The target is a DUF4242 domain-containing protein from Mycobacteriaceae. The site is a largely hydrophobic stretch of beta sheet, with an edge available for backbone pairing and charged residues around its rim.

Target sequence: MTSAVHQRFLAEWYVPECAEADVSDIVQLMRSATSGPGPCAVVRLVATLAVPADEVVFGLFEAPSADSVTDVCERAGLPPMRINAALDVGLSGSRVPG

The starting design was a 64-residue minibinder: SRLEAVIEEIRKFYGGEDIYLIFRFDPEVSEKEKEEEKLILAERLLEWAKSPEYMARRRARRAQ

Computed backbone of the complex, before any changes:
């Protein structure tokens, strides 16, 4: 049994004049781009955070590689400014004292 | 909670104002998973907000 290694990636988009409708459009475009035939790669947009005042949208992806996320974003017409592995963004692990 | 602590740091960075944030989740994300995903996104926003790239963009917008 082969377990696929799925990692978390954070993509960033510049979205001038960002509104709620633009966030909905991004989500729909990503769903369309990930719905194609493909037996080997599953790229999933798990969550999106938009900050309209800063004209930025973050997308949290579950995917086997950064290249697979880039491919999906480009198919959707939304090339990201940046993609990072989520573990590389400095997130703390559990700090529950015993 | 850690999420609340991170949101408070974001508010301090924005001068104490509540900022408008839009979260969207895949329908299959559980409520427990939503809390974890919000934390990841909020911490990334805070790191980005402190970056030289963001500060340069903010200055450019304010100059208009």
């Amino acid at each position: 049994m082969t377990s696929a290694v799925h990692q978390r990636f954070l993509a960033e988009w510049y979205v001038p004049e960002c509104a709620e409708a633009d966030v909905s459009d991004i989500v729909q475009l990503m769903r369309s781009a990930t719905s194609g035939p493909g037996p080997c790669a599953v790229v999933r947009l798990v969550a999106t955070l938009a900050v309209p005042a800063d004209e930025v949208v973050f997308g949290l992806f579950e995917a086997p590689s950064a290249d697979s996320v880039t491919d999906v974003c480009e198919r959707a017409g939304l090339p990201p400014m940046r993609i990072n592995a989520a573990l590389d963004v400095g997130l703390s692990g559990s700090r529950v004292p015993g | 909670s850690r999420l609340e602590a991170v949101i408070e740091e974001i508010r301090k960075f924005y001068g104490g104002e509540d900022i408008y944030l839009i979260f969207r989740f895949d329908p299959e994300v559980s409520e427990k998973e939503k809390e974890e995903e919000k934390l990841i996104l909020a911490e990334r926003l805070l790191e980005w907000a402190k970056s030289p790239e963001y500060m340069a963009r903010r200055r450019a917008r304010r100059a208009q």

Nothing here was measured in an experiment; structures and binding outcomes are all computed predictions.

The binder laid a short strand along target residues Val46 to Ala50 and rested its second helix across the sheet. Each step edited the best design so far, called the reference.

When Arg57→Met and Arg61→Lys were applied, predicted binding stayed about the same. In the binder's second helix, Met57 gave up arginine's packing against target Met81, while Lys61 traded packing against target Asp54 for a hydrogen bond to its backbone. The changes may have offset each other, and neither was kept.

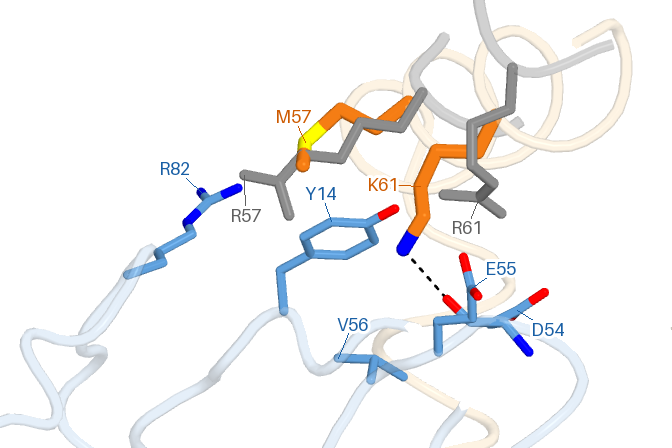
Arg57→Met and Arg61→Lys near target Asp54, Glu55 and Arg82, with old side chains overlaid in gray, new ones in orange and target residues in blue. Here and below, any dashes link polar atoms that lie close in one sampled model; the text follows the consensus of the predictions, so the two can differ.

For Glu43→Asp with Glu53→Ile, the computed verdict was neutral. Binder position 43 had no steady contact either way. Ile53 dropped a salt bridge to target Arg82, and binder Tyr54 lost its hydrogen bond to target Asp54, suggesting that neither link was essential. The starting design remained the reference.

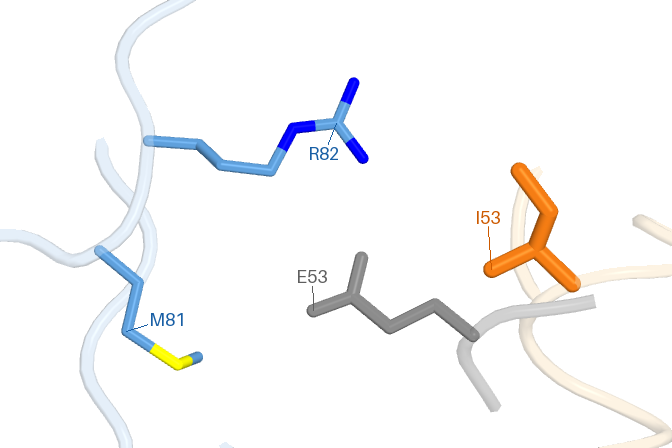
Glu53→Ile beside target Met81 and Arg82.

The variant carrying Ile22→Thr and Glu33→Leu was predicted to bind less tightly, and was set aside. In the binder's strand, Ile22 had nestled against target Glu20, Val23, Ala50 and Pro52, whereas Glu33 in the helix had no lasting contact. Smaller, polar threonine may suit that patch poorly, but the variant could not be placed reliably and neither edit was tried alone.

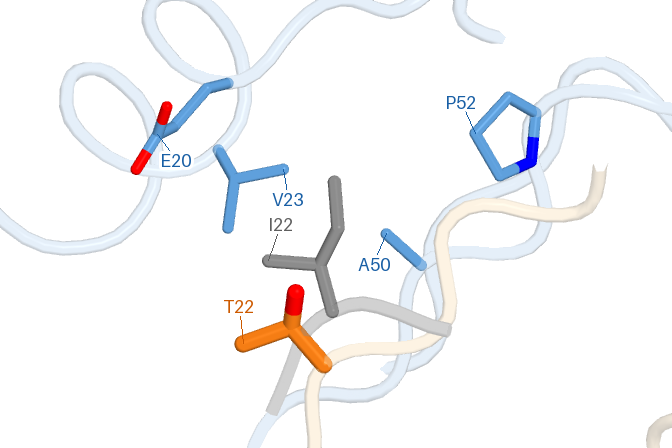
Ile22→Thr with target Glu20, Val23, Ala50 and Pro52.

When Pro52→Lys and Arg62→Gln were modeled, the complex was greatly stabilized. Neither position had engaged the target before, but Lys52 now lay against target Asp54 and formed a salt bridge with it, while Gln62 stayed free. Removing a proline may also have steadied the binder's second helix. The contacts point to Lys52, though the gain belonged to the pair, and both entered the reference.

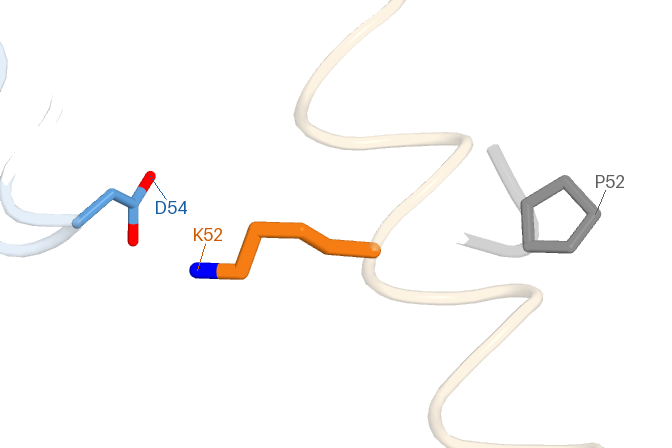
Pro52→Lys near target Asp54, with the old binder overlaid on the new pose.

For Arg2→Gln with Lys52→Arg, predicted binding was on a par with the reference, which stood. Position 2, in the binder's first helix, stayed out of the interface. Arg52 preserved the packing and salt bridge with target Asp54, so either long, positive side chain seemed to serve.

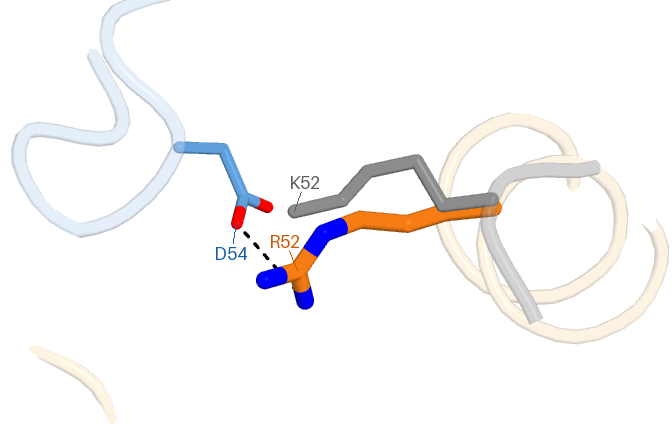
Lys52→Arg beside target Asp54.

With Leu41→Tyr applied, binding was expected to weaken sharply. From the binder's helix, Leu41 had pressed against target Ala47, Leu49 and Phe58. Tyrosine instead met target Val46, Ala47 and Leu60 and hydrogen-bonded to Glu62, with the binder sitting differently. Its bulky, polar-tipped ring probably did not fit the original space. Leucine stayed.

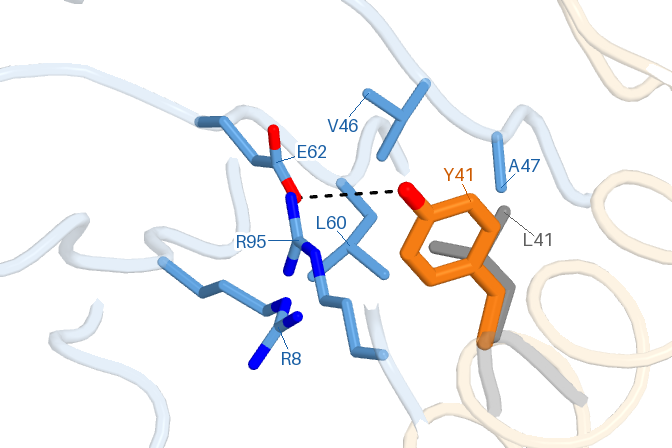
Leu41→Tyr among target Val46, Ala47, Leu60 and Glu62, with the old binder overlaid on the new pose.

The computed verdict on Arg24→Glu with Val29→Trp was a large loss. Binder Arg24 had hydrogen-bonded to target Ser24 and paired backbones with Thr48. In an altered pose, Glu24 paired with target Val46 and formed a salt bridge to Arg31, while binder Trp29 lost valine's faint touch on Val46. The charge reversal may have pulled the strand out of register, though the edits were not separated. Both were dropped.

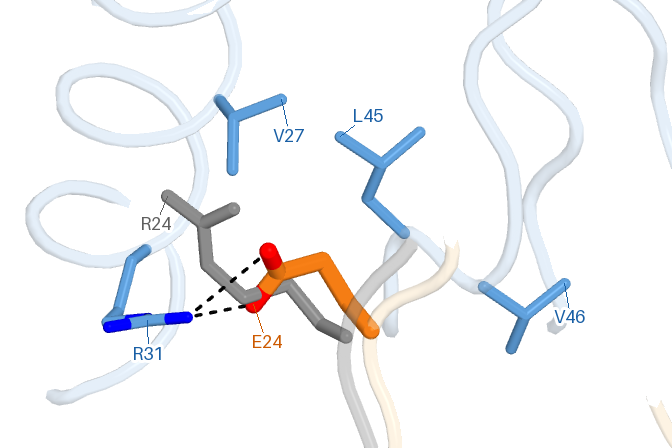
Arg24→Glu near target Val27, Arg31 and Val46, with the old binder overlaid on the new pose.

The Phe23→Trp variant was predicted to bind more tightly and became the reference. Both rings reached from the binder's strand to target Leu49. Elsewhere, binder Leu41 gained target Leu60, and binder Ile40 lost target Leu91. The broader ring may cover the hydrophobic surface better, although the contacts alone do not establish why it helped.

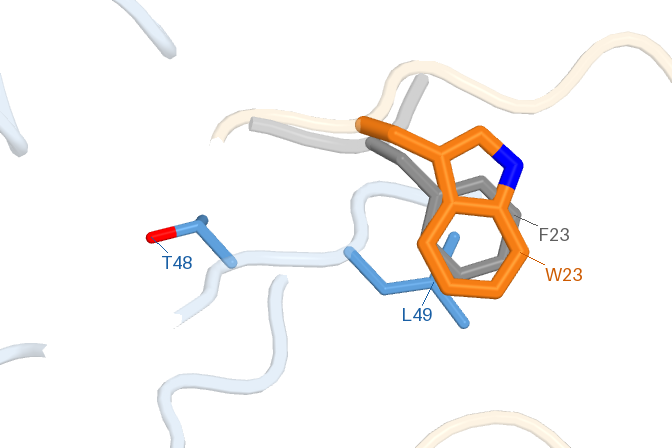
Phe23→Trp beside target Thr48 and Leu49.

Modeling Glu36→Lys left the complex about as stable as before, and the edit was not kept. This helix glutamate had formed a salt bridge with target Arg8 while sitting near the like-charged Asp88. Lysine shed both attraction and repulsion, and binder Glu37 took over the bridge to Arg8, which plausibly evened things out.

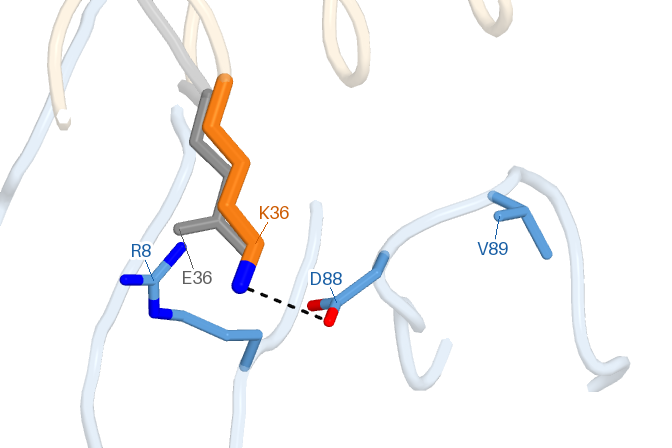
Glu36→Lys near target Arg8, Asp88 and Val89.

For Tyr14→Ser with Ala49→Leu, predicted binding fell below the reference. Tyr14, in a binder loop, had leaned on target Asp54 and hydrogen-bonded to it. Serine did neither, and Leu49 in the helix only grazed Asp54. Losing tyrosine's reach is a likely cause, though the added leucine could have contributed. Neither edit went forward.

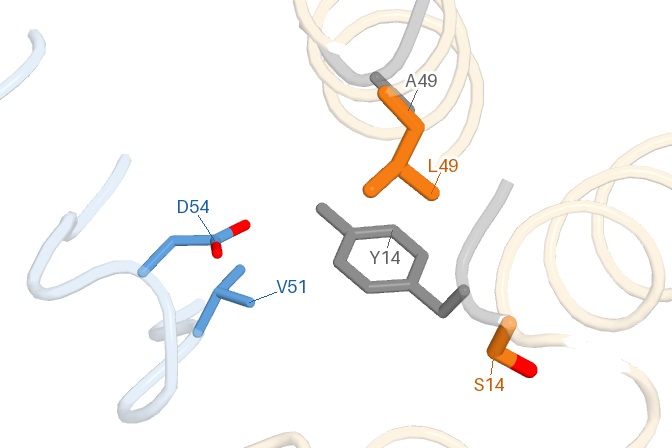
Tyr14→Ser and Ala49→Leu with target Val51 and Asp54.

When Leu45→Phe was applied, the predicted hold on the target weakened. Leucine had extended from the binder's helix to target Leu49 and Val51. Phenylalanine kept Val51 but exchanged Leu49 for Phe58, and binder Trp48 lost its hydrogen bond to target Asp54. The ring may have crowded a well-fitted core, and leucine was retained.

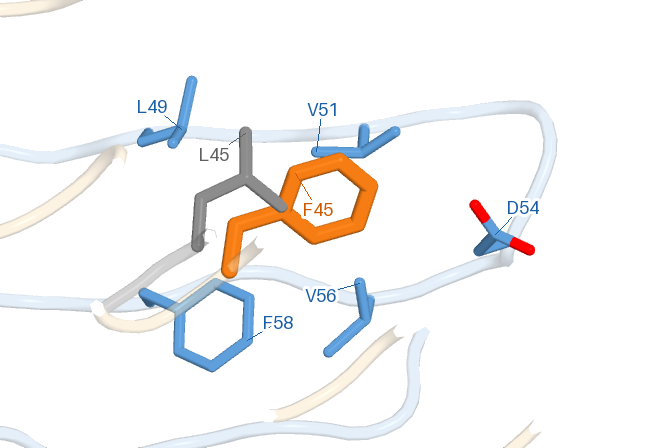
Leu45→Phe among target Leu49, Val51, Asp54 and Phe58.

Asp26→Tyr with Leu41→Phe came out as a heavy predicted loss and was discarded. Asp26, in a binder loop, had made a salt bridge with target Arg44 and paired backbones with Val46, while binder Leu41 lay against the sheet. The variant's placement was too uncertain to interpret. Crowding at position 41 would agree with the earlier tyrosine result, but the loop edit may share the blame.

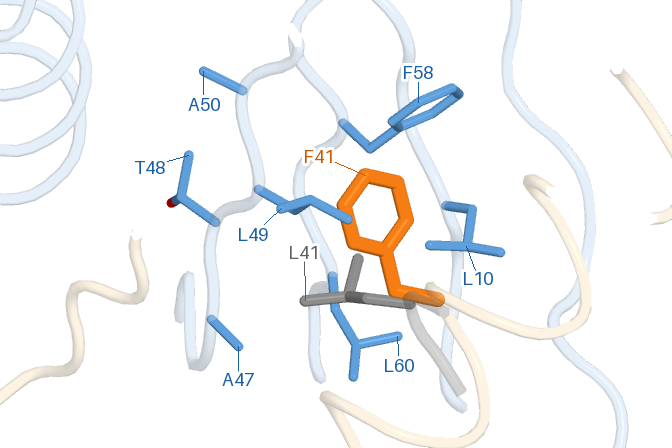
Leu41→Phe laid onto the earlier design's pose, near target Ala47, Leu49, Phe58 and Leu60.

The Tyr20→Met variant was expected to bind about as tightly as the reference, which stayed in place. Methionine in this binder loop still rested on target Pro52 but lacked tyrosine's hydrogen bond to target Glu20. That bond apparently added little.

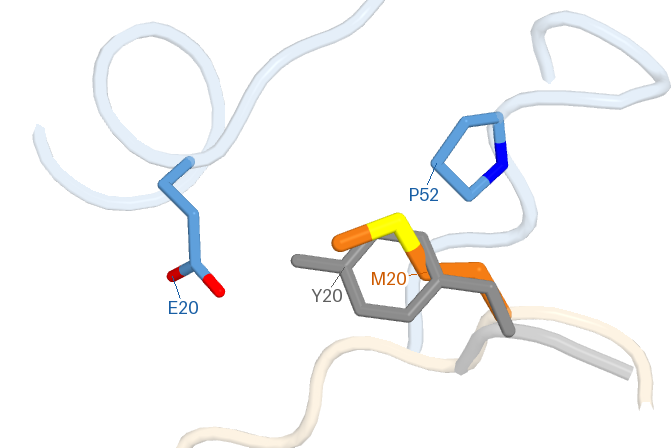
Tyr20→Met beside target Glu20 and Pro52.

When Tyr20→Glu and Glu43→Gln were modeled, stability was essentially unaffected, and neither was adopted. The new loop glutamate likewise kept target Pro52 and lost the hydrogen bond. Binder position 43 merely went from brushing target Ser94 to brushing Val89. Position 20 seemed tolerant of quite different chemistries.

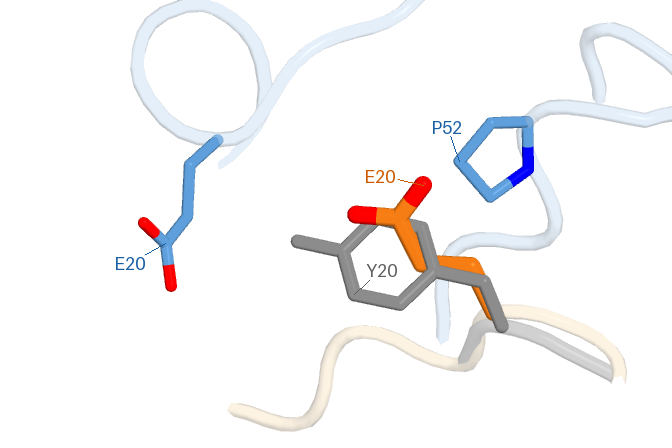
Tyr20→Glu beside target Glu20 and Pro52.

For Glu37→Gln with Arg44→Ala, computed binding was level with the reference, so neither was carried on. Binder Gln37 still lay against target Val46 and Leu60, without placing a negative charge near Glu62. Binder Ala44 still touched target Leu10 and Phe58, but lost both a salt bridge to Glu12 and a like-charge encounter with Arg82. Relief from repulsion may have paid for the missing bridge.

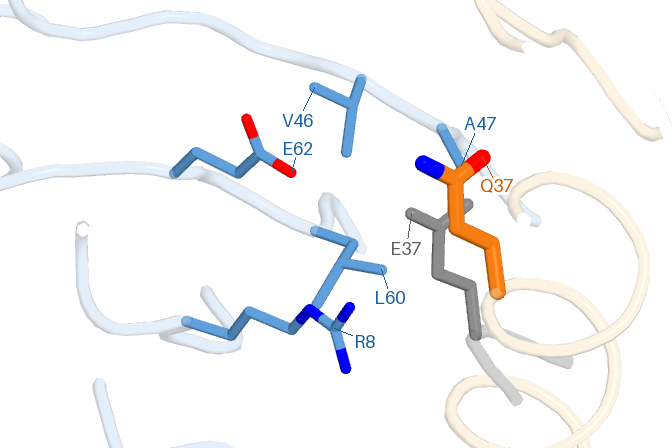
Glu37→Gln among target Arg8, Val46, Ala47, Leu60 and Glu62.

With Trp23→Phe and Trp48→Phe applied, binding was predicted to remain much the same. Binder Phe23 stayed on target Leu49. In the helix, Phe48 kept the packing against target Asp54, Val56 and Phe58 but could not supply tryptophan's hydrogen bond to Asp54. Since Trp23 had helped earlier, Phe48 may have compensated for its removal. The reference was unchanged.

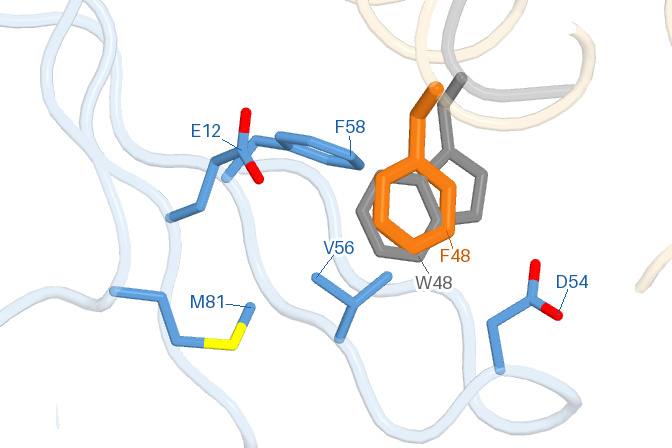
Trp48→Phe near target Asp54, Val56 and Phe58.

The variant combining Ile19→Pro and Trp48→Phe was predicted to bind more tightly, and both edits joined the reference. Phe48 again sat against target Asp54, Val56 and Phe58, while binder position 19 had no steady contact before or after. Proline may have stiffened the loop leading into the strand, or the smaller ring may have fitted better; neither effect was isolated.

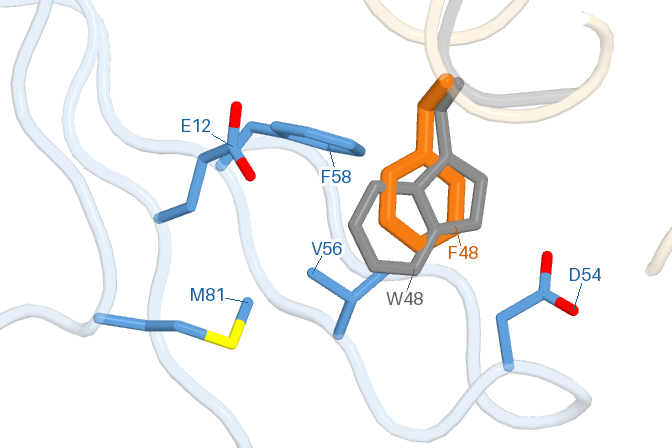
Trp48→Phe with target Glu12, Asp54, Val56, Phe58 and Met81.

The computed verdict on Arg44→Gly was a loss, and arginine stayed. Glycine scarcely reached target Leu10 and gave up both Phe58 and the salt bridge to Glu12. Alanine had been tolerated without that bridge, albeit alongside another edit, so lost packing or glycine's tendency to loosen a helix seems the likelier explanation.

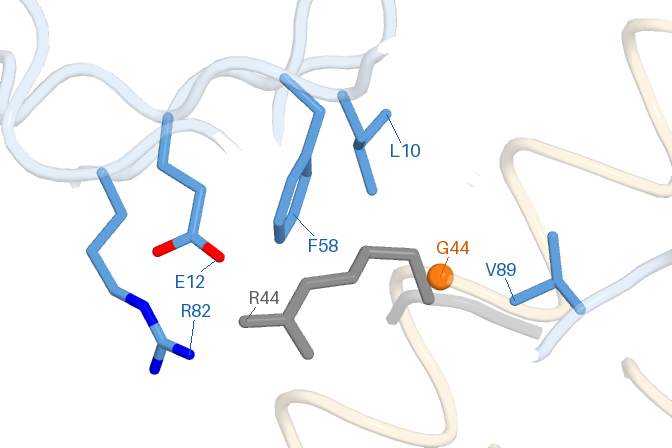
Arg44→Gly near target Leu10, Glu12, Phe58 and Arg82.

For Ile22→Tyr, predicted binding was weaker than that of the reference, and the edit was rejected. Tyrosine preserved the backbone pairing with target Ala50 but touched Ala19 in place of Val23, and binder Tyr20 lost its hold on target Glu20 and Pro52. Together with the threonine variant, this suggests a patch suited to a branched, nonpolar side chain.

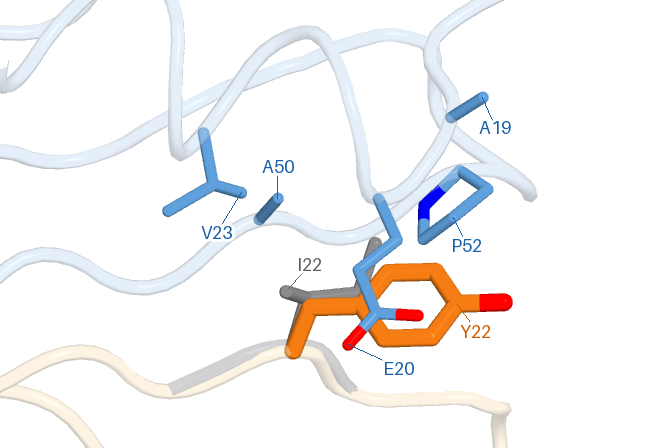
Ile22→Tyr among target Ala19, Glu20, Val23, Ala50 and Pro52.

The best design overall carried Ile19→Pro, Phe23→Trp, Trp48→Phe, Pro52→Lys and Arg62→Gln. It was predicted to bind far better than the start, with a confidently modeled interface.

Final sequence: SRLEAVIEEIRKFYGGEDPYLIWRFDPEVSEKEKEEEKLILAERLLEFAKSKEYMARRRARQAQ

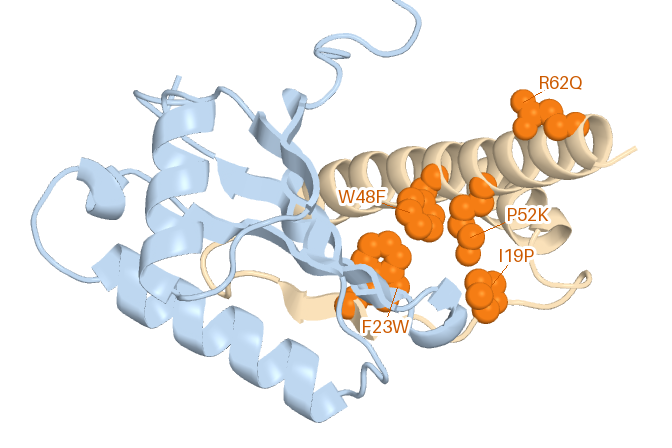
The whole final complex, with the target in pale blue, the binder in pale orange and side chains that differ from the start as orange spheres.

Against this target, the predictions favor a binder strand whose backbone pairs with target Ala50, Thr48 and Val46 through binder positions 22, 24 and 26. Isoleucine suits position 22, and tryptophan at 23 covers target Leu49. In the helix, they favor leucines at 41 and 45 against the hydrophobic sheet, an aromatic ring at 48, and a side chain at 44 that reaches target Leu10 and Phe58. Around target Asp54, the favored designs offer tyrosine at binder position 14 and lysine or arginine at 52.

Binder position 20 and several charged positions on the rim, including 36, 43 and 53, appear forgiving. The predictions argue against aromatic rings at 22, 41 or 45 and against glycine at 44. With less certainty, because the edits came in pairs, they also discourage serine at 14, threonine at 22, a negative charge at 24, tyrosine at 26 and proline at 52.